Antibody Fv Recognition of an Anti-Sigma Factor Antagonist

The target is an anti-sigma factor antagonist from Verrucomicrobiota; the sequence shown may be one domain of it.

Target sequence: MIEIERPIFSLARRREMHHSRLLTNMSLPSPRNVLPLEGQIDLNVSAKVADSLAQLIKEKPARLVVDLSGVNYIDSSGLAVLINGMRDMEDFGGIFILAGVRDEVRPILESARLENFFLIFPSVDEALAAP

Starting antibody Fv, heavy and light chains: VH: DVQLQESGPSLVKPSQTLSLTCSVTGDSLKYGRWSWIRKFPGNRLEYMGYVVNDGYTYYNPSLKSRISITRDTSKNQYYLDLNSVTTEDTATYYCANGGLKYWGQGTLVTVSA VL: DIVLTQSPATLSVTPGNSVSLSCRASQSVIDNLHWYQQKSHESPRLLIKFASTLESGIPSRFSGSGSGTDFTLSINSVETEDFGMYFCQQRMGNKVTFGGGTKLEIK

Modelled complex:
């Protein structure tokens, strides 16, 4: 019965993983096209997530995977960032993928009617696998 | 500007494999999705699927067991193979980019005995 | 599958008049709805993307509106080159479907 108000996450950890994506080696197929997110994706961090997506999208990856397996909450500002990322990928025909959507987040997507708007895979490995 | 051009046979016999090539100029296949769409007699359009340079594909479930979409980045071409065709596969076939903005001229493929 | 129902099937119009074409989705596609023109013996031509964004190079007499399930393509003051087929198209995830089309013909 103890309610945890806020999951633990680190902007330094997110920024660190973010930075490593920005140093991508185009000869390495993975994980330069994966953006791992953790914790709560809200107004406090949405601008930084948008910047990270923009930098990855600038490279025009064929597939861009946003790993939500560490995310336990996302609000309207975070959803807007993901929607804009999908549209930016669509503009050149790239594929925008959400991976690892947790049970805490799935209802949020469903209430916004976004569960079919995005391409969603259970895991990053499945999002990166050829069919 | 981006241009796409379909090529391949105009007549295919039932049970054979329909094979088409899309040649792309003005853009590189390494960017985005590359699609096949067909238009049946009577103006019904069907999205068939796409390929991405890294080997990822999507196929319309209605075609899943029969369709293969592949690419050759060195030639800037991608391909459609549709196995075990019937007369119901008679259609005009289009290639198009991922945003479905740039389309080829279309090629009519008739499946007839 | 998301079914896109276009109406009317055929629309006869005198050049100079304005028309509206309807596309209804069986479930919400939000704004991921696009409009194409296809003239006889030509490939589809993108007119409107994301429900209301006019594609570069398309005359301003074309406009799109709607969201969710109900969408409209409007042509203000139809010109003779506008006659042909009009299709709506949606994408939700990997799933792409097209409407059955509306034929715009001279009255």
């Amino acid at each position: 019965m103890i309610e945890i108000e806020r999951p633990i996450f680190s902007l330094a950890r997110r920024r660190e993983m973010h930075h490593s994506r920005l140093l991508t080696n185009m000869s390495l197929p993975s994980p330069r096209n994966v953006l791992p997110l953790e914790g709560q994706i809200d107004l406090n961090v949405s601008a930084k997530v948008a910047d990270s997506l923009a930098q990855l999208i600038k490279e025009k990856p064929a597939r861009l995977v946003v790993d939500l397996s560490g995310v336990n909450y996302i609000d309207s500002s975070g959803l807007a960032v993901l929607i804009n990322g999908m549209r930016d990928m669509e503009d050149f025909g790239g594929i925008f993928i959400l991976a690892g959507v947790r049970d805490e987040v799935r209802p949020i997507l469903e209430s916004a009617r976004l569960e079919n708007f995005f391409l969603i895979f259970p895991s990053v490995d499945e999002a990166l696998a050829a069919p | 500007d981006v241009q796409l051009q379909e090529s391949g046979p105009s007549l295919v016999k039932p049970s054979q494999t329909l094979s088409l090539t899309c040649s792309v100029t003005g853009d590189s296949l390494k960017y985005g999705r590359w699609s096949w769409i067909r238009k049946f007699p009577g103006n019904r359009l069907e999205y068939m699927g796409y390929v991405v340079n890294d080997g990822y594909t999507y196929y319309n479930p209605s075609l899943k067991s029969r369709i293969s979409i592949t690419r050759d980045t060195s030639k800037n071409q991608y391909y459609l193979d549709l196995n075990s065709v019937t007369t119901e596969d008679t259609a005009t076939y289009y290639c198009a980019n991922g945003g479905l903005k740039y389309w080829g001229q279309g090629t009519l493929v008739t499946v007839s005995a | 599958d998301i079914v896109l129902t276009q109406s009317p099937a055929t629309l006869s119009v005198t050049p100079g008049n304005s028309v509206s074409l309807s596309c209804r989705a069986s479930q919400s596609v939000i704004d991921n709805l696009h409009w194409y023109q296809q003239k006889s013996h030509e490939s589809p031509r993108l007119l409107i993307k994301f429900a209301s964004t006019l594609e570069s190079g398309i005359p301003s007499r074309f406009s799109g509106s709607g969201s969710g399930t109900d969408f409209t393509l409007s042509i203000n003051s139809v010109e003779t080159e506008d006659f042909g087929m009009y299709f709506c198209q949606q994408r939700m995830g990997n799933k792409v479907t097209f409407g059955g089309g509306t034929k715009l013909e001279i009255k």

Structures and binding outcomes alike were computed, the outcomes being judged from the interfaces of predicted complexes; nothing was measured.

1. The starting design served as the first parent, with residues numbered sequentially along each chain. The edit was light-chain Met92Gln, in CDR-L3. Met92 lay against Asn116 and Phe117, two neighboring loop residues of the target. Per the model, Met92Gln probably enhanced recognition of the target, and the variant became the parent. Gln92 made only slight contact with the same two residues, so the contacts do not explain the gain. One possibility is that a polar side chain suits the neighborhood of polar Asn116 better than methionine did.

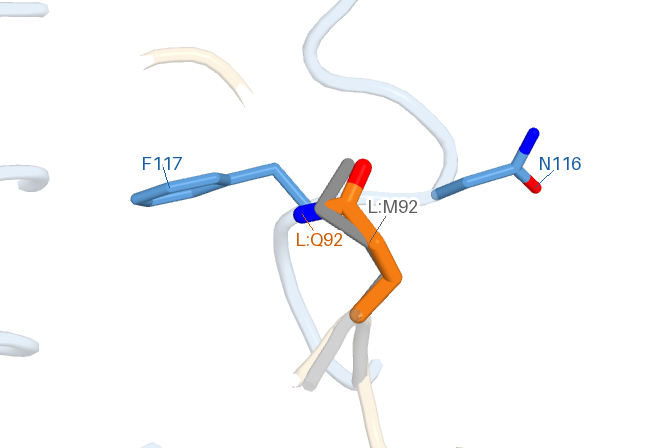
Light-chain Met92Gln beside target residues Asn116 and Phe117, with the old side chain in gray, the new one in orange and the target's residues in blue. The close-ups each come from a single predicted structure, whose polar contacts are dashed; the text follows the consensus of the predictions, so the two can differ.

2. The next edit was heavy-chain Asp54Gln, in CDR-H2. In the parent, Asp54 formed a salt bridge with Arg63, on a strand of the target. Asp54Gln yielded a binder predicted to grip the target far less firmly than the parent, which was kept. The model gave no reliable placement of the complex, so there are no new contacts to read. Glutamine is polar but uncharged, and the loss of the charge pairing with Arg63 is a likely reason.

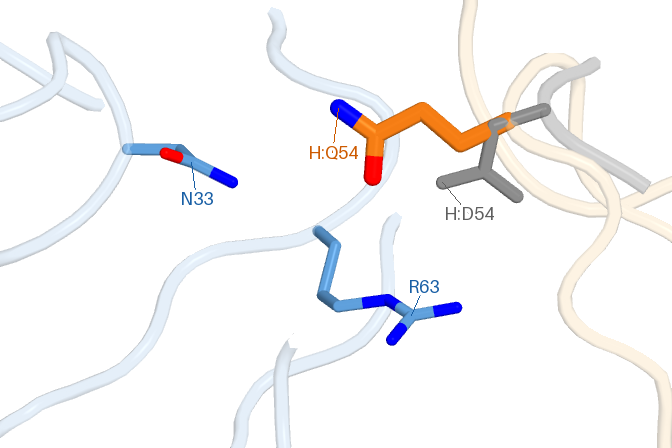
Heavy-chain Asp54Gln, shown with target residues Asn33 and Arg63.

3. Heavy-chain Tyr56Thr also fell in CDR-H2. Tyr56 spread over three target residues: Arg63 and Ile95, both on strands, and Pro131 at the end of the chain. Tyr56Thr in the binder, when compared with the parent, was predicted to produce much looser binding. The parent was retained. The predicted complex was too uncertain for contacts to be assigned to Thr56. Threonine is much smaller than tyrosine and has no aromatic ring, so it probably could not cover the same mixed surface.

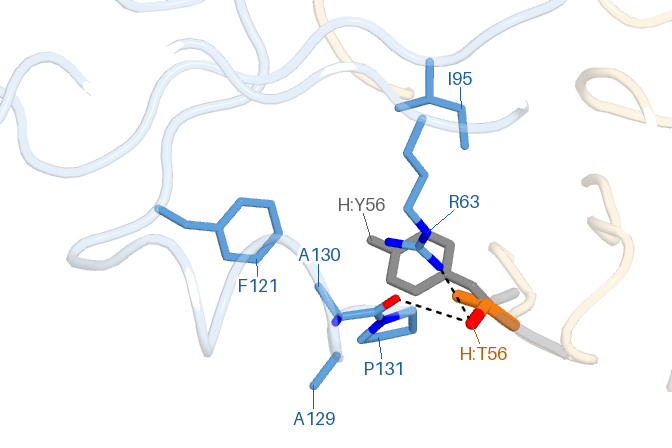
Heavy-chain Tyr56Thr, shown with target residues Arg63, Ile95, Phe121, Ala129, Ala130 and Pro131.

4. Light-chain Lys49Tyr altered a framework residue, outside the CDR loops. Lys49 nevertheless reached the target, forming a salt bridge with Asp91 on a helix. Lys49Tyr probably impaired binding, and by a wide margin in the prediction; the parent stayed in place. No dependable pose was obtained, so the surroundings of Tyr49 are unknown. Tyrosine does not carry lysine's positive charge, and losing the attraction to Asp91 may account for much of the decline.

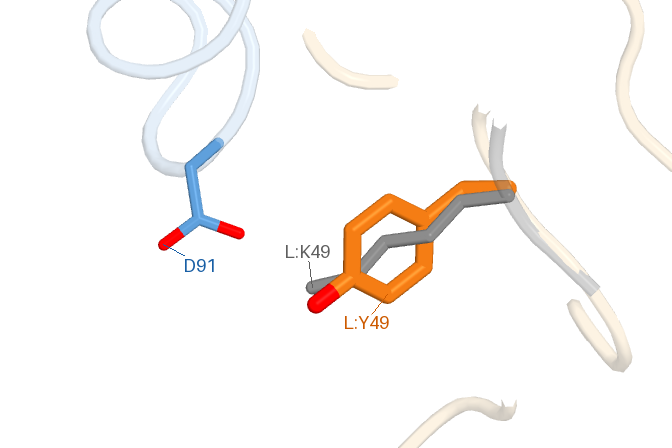
Light-chain Lys49Tyr, shown with target residue Asp91.

5. Two edits were made together: heavy-chain Tyr56Phe, in CDR-H2, and light-chain Gly93Ile, in CDR-L3. Tyr56 packed against Arg63, Ile95 and Pro131 of the target, while Gly93 made backbone-to-backbone hydrogen bonds with Asn116 and Phe117. Per the model, the pair probably impaired recognition of the target severely, and neither edit was carried forward. The predicted arrangement was not firm enough to show new contacts for either residue. Because the edits arrived together, this variant alone cannot say which one did the harm.

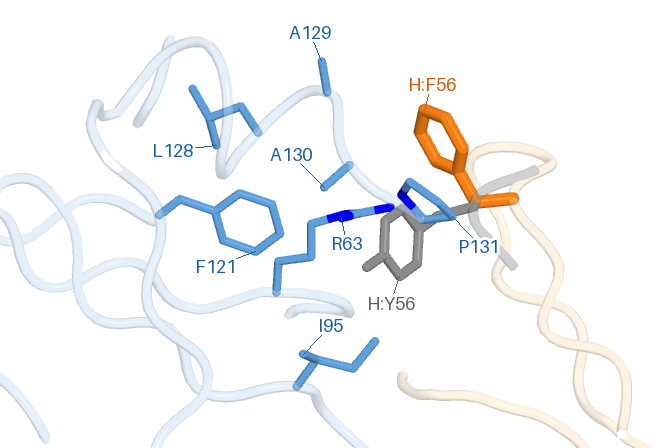
Heavy-chain Tyr56Phe, shown with target residues Arg63, Ile95, Phe121, Leu128, Ala129, Ala130 and Pro131.

6. The edit here was heavy-chain Tyr50Leu, in CDR-H2. Tyr50 rested against Ile95, a nonpolar strand residue of the target. Tyr50Leu yielded a binder that, compared with the parent, was expected to grip the target far less firmly, and the parent remained unchanged. The model could not settle on a pose, leaving the position of Leu50 unresolved. Leucine is nonpolar, as Ile95 is, so greasiness alone was evidently not enough in the prediction; the missing aromatic ring is the likelier cause.

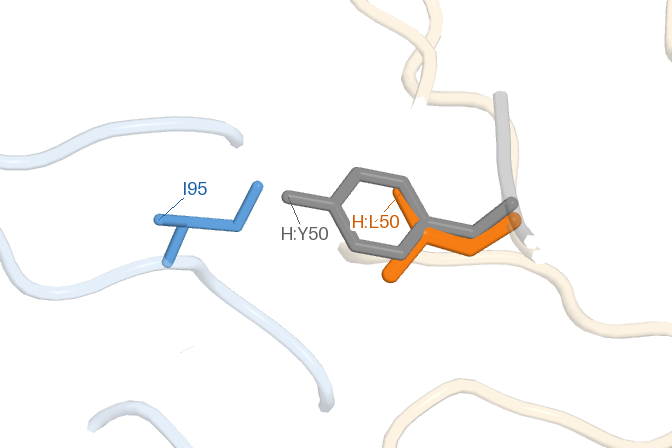
Heavy-chain Tyr50Leu, shown with target residue Ile95.

7. Heavy-chain Tyr31Leu changed a residue of CDR-H1. Tyr31 lay against Lys60, in a loop of the target. Tyr31Leu in the binder, when compared with the parent, was predicted to produce about equivalent binding. The edit was not carried forward. Leu31 kept the contact with Lys60. Lysine has a long hydrocarbon stretch below its charge, which either an aromatic or an aliphatic side chain can cover, and this probably explains why the exchange cost so little.

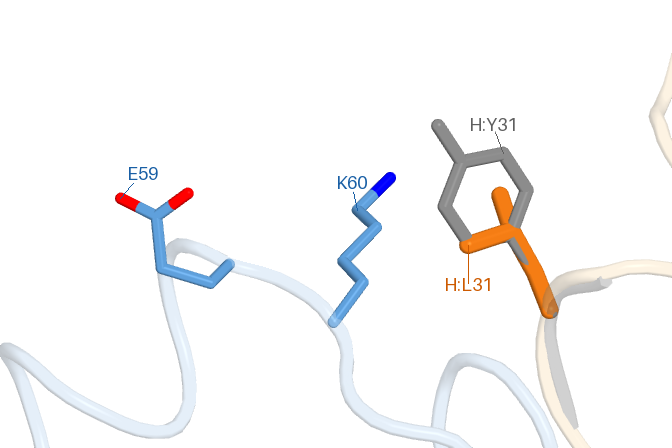
Heavy-chain Tyr31Leu, shown with target residues Glu59 and Lys60.

8. Light-chain Phe50Ile was made in CDR-L2. Phe50 packed against Arg87 and Glu90, which lie on the same helix of the target. Phe50Ile probably impaired binding, a plain loss in the prediction though not among the most severe, and the parent was kept. Ile50 still touched Arg87 but no longer packed against Glu90. Isoleucine is smaller than phenylalanine and lacks its flat ring, so it probably covered less of the helix.

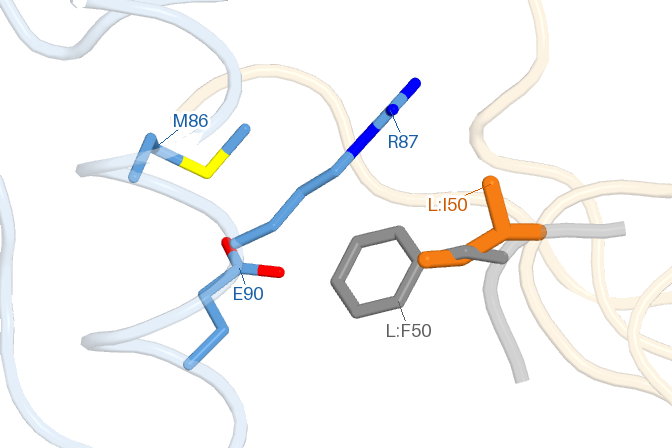
Light-chain Phe50Ile, shown with target residues Met86, Arg87 and Glu90.

9. Light-chain Gly93Arg returned to the CDR-L3 glycine, this time as a single edit. In the parent, the backbone of Gly93 was hydrogen-bonded to the backbones of Asn116 and Phe117 in the target. Per the model, Gly93Arg probably impaired recognition of the target, by a large margin. The parent was not replaced. No convincing placement emerged, so the fate of the backbone bonds cannot be read directly. Glycine has no side chain, and the bulk of arginine probably interfered with the close approach of the two backbones.

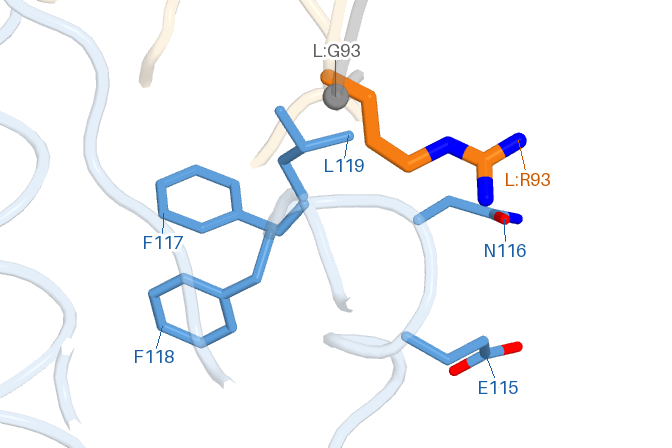
Light-chain Gly93Arg, shown with target residues Glu115, Asn116, Phe117, Phe118 and Leu119.

10. Light-chain Asp31Tyr was an edit in CDR-L1. Asp31 formed a salt bridge with Arg87, on the target helix. Asp31Tyr yielded a binder modelled to grip the target far less firmly than the parent, which was carried on unaltered. The predicted complex was again too poorly defined to assign contacts to the new residue. Tyrosine is neutral and considerably larger than aspartate, so the charge pairing with Arg87 was probably lost.

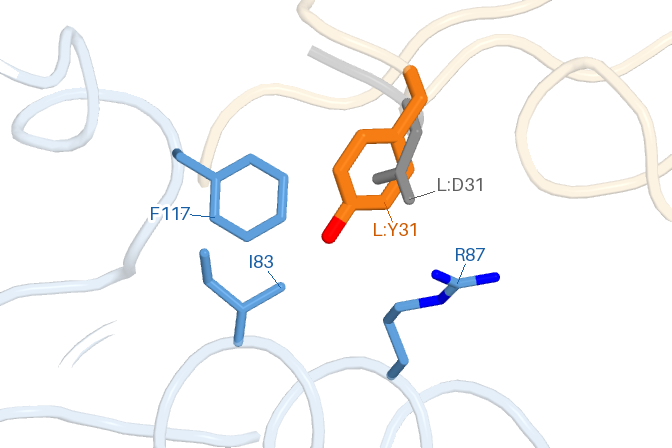
Light-chain Asp31Tyr, shown with target residues Ile83, Arg87 and Phe117.

11. Heavy-chain Gly32Pro was made in CDR-H1. Gly32 came only lightly into contact with Ala62, Phe92, Gly93 and Gly94 of the target. Gly32Pro in the binder, when compared with the parent, was predicted to produce tighter binding, and the variant became the new parent. Pro32 packed against Ala62, Phe92 and Gly93. Nearby, heavy-chain Tyr31 shifted its packing from Lys60 to Phe92, heavy-chain Val52 gained contact with Ile95, and light-chain Gln92 now packed on Phe117. One backbone-to-backbone hydrogen bond, between heavy-chain Arg33 and Gly93, was lost. The likely benefit is the nonpolar surface that proline offers and glycine lacks.

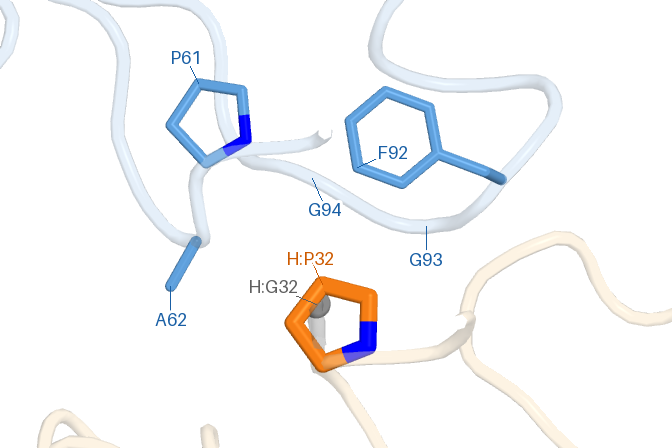
Heavy-chain Gly32Pro, shown with target residues Pro61, Ala62, Phe92, Gly93 and Gly94.

12. Heavy-chain Tyr56Phe was now made on its own. In the new parent, Tyr56 packed against Arg63, Ile95, Phe121 and Pro131 of the target. Tyr56Phe probably made little or no difference to binding, and tyrosine was retained. Phe56 kept all four contacts and added Ala130, while light-chain Asn32 ceased to pack on Phe117. The two residues share an aromatic ring and differ by one hydroxyl group, which seems to matter little here. The result also casts suspicion on Gly93Ile in the earlier double variant, although that pair was tried before Pro32 was present.

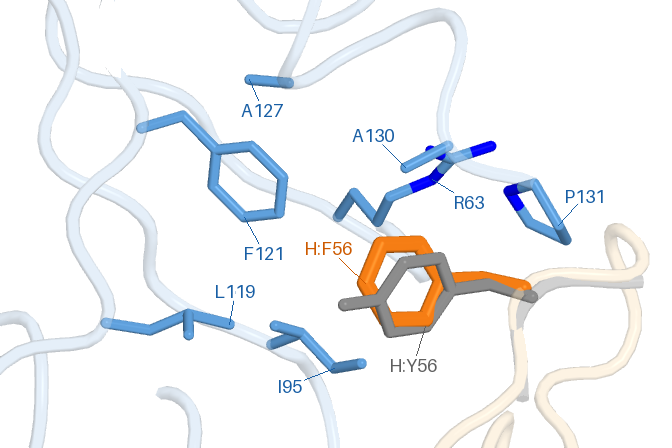
Heavy-chain Tyr56Phe, shown with target residues Arg63, Ile95, Leu119, Phe121, Ala127, Ala130 and Pro131.

13. Heavy-chain Pro32Phe revisited CDR-H1. Pro32 packed against Ala62, Phe92 and Gly93 of the target. Per the model, Pro32Phe probably impaired recognition of the target, again by a large margin, and Pro32 was kept. The contacts do not explain this. Phe32 packed on Lys60, Ala62 and Phe92 and formed a backbone-to-backbone hydrogen bond with Phe92, and neighboring heavy-chain residues Arg33, Asp54 and Tyr56 each gained a contact. The greater bulk of phenylalanine may carry a cost that a list of contacts does not reveal.

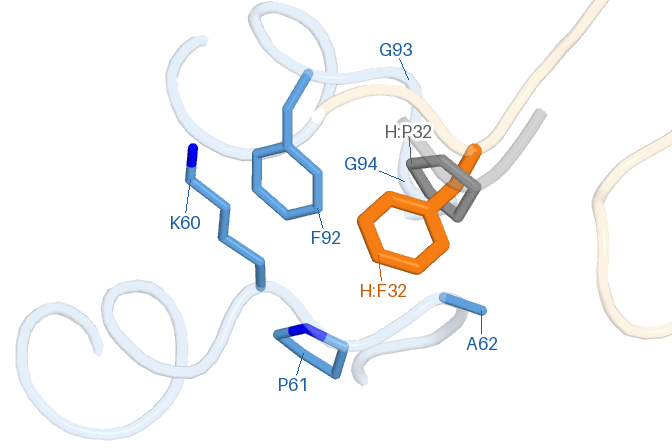
Heavy-chain Pro32Phe, shown with target residues Lys60, Pro61, Ala62, Phe92, Gly93 and Gly94.

14. Heavy-chain Pro32Val tested a smaller side chain at the same site, where Pro32 touched Ala62, Phe92 and Gly93. Pro32Val yielded a binder that, compared with the parent, was predicted to grip the target about as firmly; proline stayed. Val32 packed on Phe92 and Gly93, and its backbone was hydrogen-bonded to that of Phe92. Heavy-chain Arg33 gained a hydrogen bond to the backbone of Gly94 but lost its packing on Ile95. Valine, like proline, is compact and nonpolar, which probably explains the similar result.

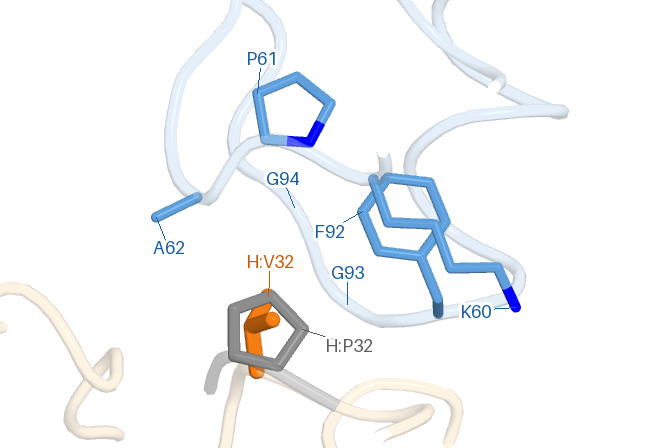
Heavy-chain Pro32Val, shown with target residues Lys60, Pro61, Ala62, Phe92, Gly93 and Gly94.

15. Two CDR-H2 edits were combined: heavy-chain Tyr50Phe and heavy-chain Thr57Leu. Tyr50 packed against Ile95 of the target, and Thr57 only grazed Pro131. Together, Tyr50Phe and Thr57Leu in the binder, when compared with the parent, were predicted to produce tighter binding, and both were carried forward. Phe50 still packed on Ile95, and Leu57 still made only slight contact with Pro131. Elsewhere in the heavy chain, Arg33 gained a hydrogen bond to the backbone of Gly94, Asp54 packed on Ala62 and Tyr56 packed on Leu119. Both edits replaced a polar side chain with a less polar one, but their separate contributions are unknown.

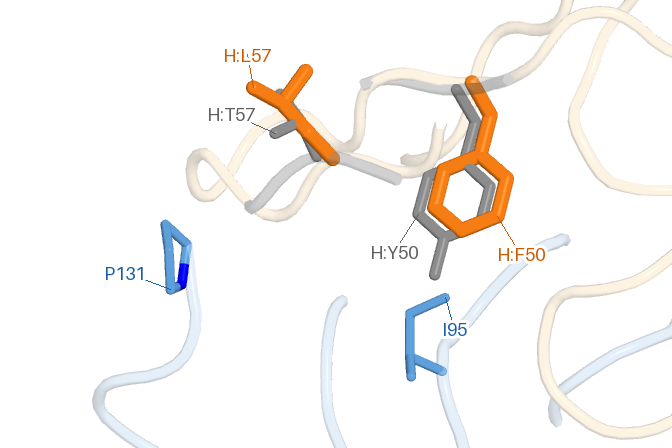
Heavy-chain Tyr50Phe and Thr57Leu, shown with target residues Ile95 and Pro131.

16. Heavy-chain Tyr56Ile, in CDR-H2, was paired with light-chain Ser28Ala, in CDR-L1. Tyr56 packed against Arg63, Ile95, Leu119, Ala130 and Pro131 of the target, whereas Ser28 had no steady contact with it. The pair probably impaired binding, with a large predicted loss, and the parent was left as it was. The binder shifted on the target. Ile56 retained only Arg63 and Pro131, Ala28 still had no steady contact, and light-chain Asp31 and Asn94 lost packing on Arg87 and Leu119. The smaller, non-aromatic isoleucine is the more likely culprit, but the pairing leaves this unproven.

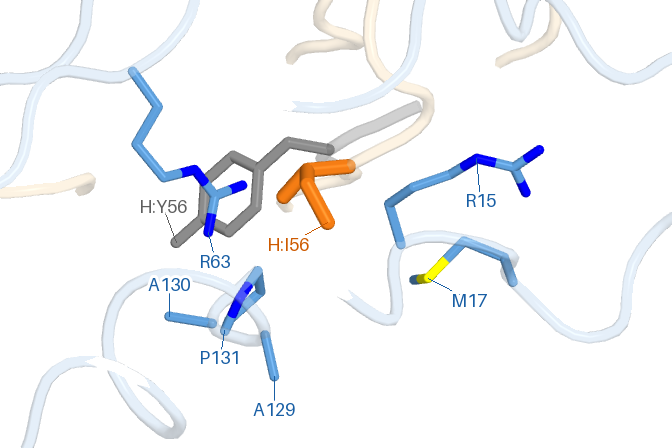
Heavy-chain Tyr56Ile, with the old binder laid onto the new pose, shown with target residues Arg15, Met17, Arg63, Ala129, Ala130 and Pro131.

17. Heavy-chain Leu57Ile changed the CDR-H2 residue that made slight contact with Pro131. Per the model, Leu57Ile probably left recognition of the target intact, and Leu57 was retained. Ile57 touched Pro131 just as lightly, while light-chain Asp31 lost its packing on Arg87. Leucine and isoleucine are equal in size and both nonpolar, so a similar outcome is unsurprising at the edge of the interface.

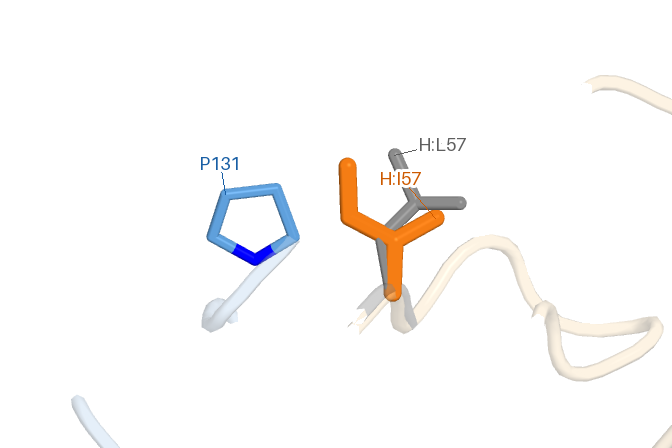
Heavy-chain Leu57Ile, shown with target residue Pro131.

The overall best was the variant carrying light-chain Met92Gln with heavy-chain Gly32Pro, Tyr50Phe and Thr57Leu. It was predicted to bind far better than the starting design, with a confidently modelled interface.

Final design, heavy and light chains: VH: DVQLQESGPSLVKPSQTLSLTCSVTGDSLKYPRWSWIRKFPGNRLEYMGFVVNDGYLYYNPSLKSRISITRDTSKNQYYLDLNSVTTEDTATYYCANGGLKYWGQGTLVTVSA VL: DIVLTQSPATLSVTPGNSVSLSCRASQSVIDNLHWYQQKSHESPRLLIKFASTLESGIPSRFSGSGSGTDFTLSINSVETEDFGMYFCQQRQGNKVTFGGGTKLEIK

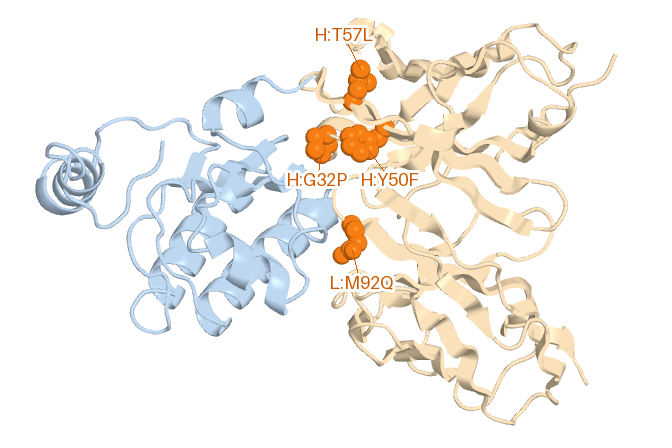
The whole final complex, with the target in pale blue, the binder in pale orange and the side chains that differ from the starting design as orange spheres.

What this target wants from a binder, as far as the predictions go, is first of all matched charge. They favor a negative side chain at heavy-chain 54 to meet Arg63, another at light-chain 31 to meet Arg87, and a positive one at light-chain 49 to meet Asp91. The neutral replacements tried at these positions all fared far worse. Light-chain Arg91, paired with Glu90 in the final model, fits the same pattern but was never varied.

The second need is for aromatic side chains in CDR-H2. At heavy-chain 56, tyrosine and phenylalanine were about equal, while threonine fared far worse, as did isoleucine when paired with Ser28Ala. At heavy-chain 50, leucine was strongly disfavored, whereas phenylalanine belonged to a favorable pair whose credit cannot be divided. In CDR-L2, light-chain 50 also favored phenylalanine over isoleucine.

Heavy-chain 32 favors a compact, nonpolar residue: proline improved on glycine, valine matched proline, and phenylalanine was much worse. Light-chain 93 is best left as glycine, since arginine was strongly disfavored and isoleucine failed in a pair. Light-chain 92 favored glutamine over methionine, for reasons the contacts leave open.

Other positions are more forgiving. Heavy-chain 31 accepted tyrosine or leucine in the original setting, and heavy-chain 57 accepted leucine or isoleucine. The predictions therefore advise against removing a paired charge, shrinking the CDR-H2 aromatics, or adding bulk at heavy-chain 32 or light-chain 93.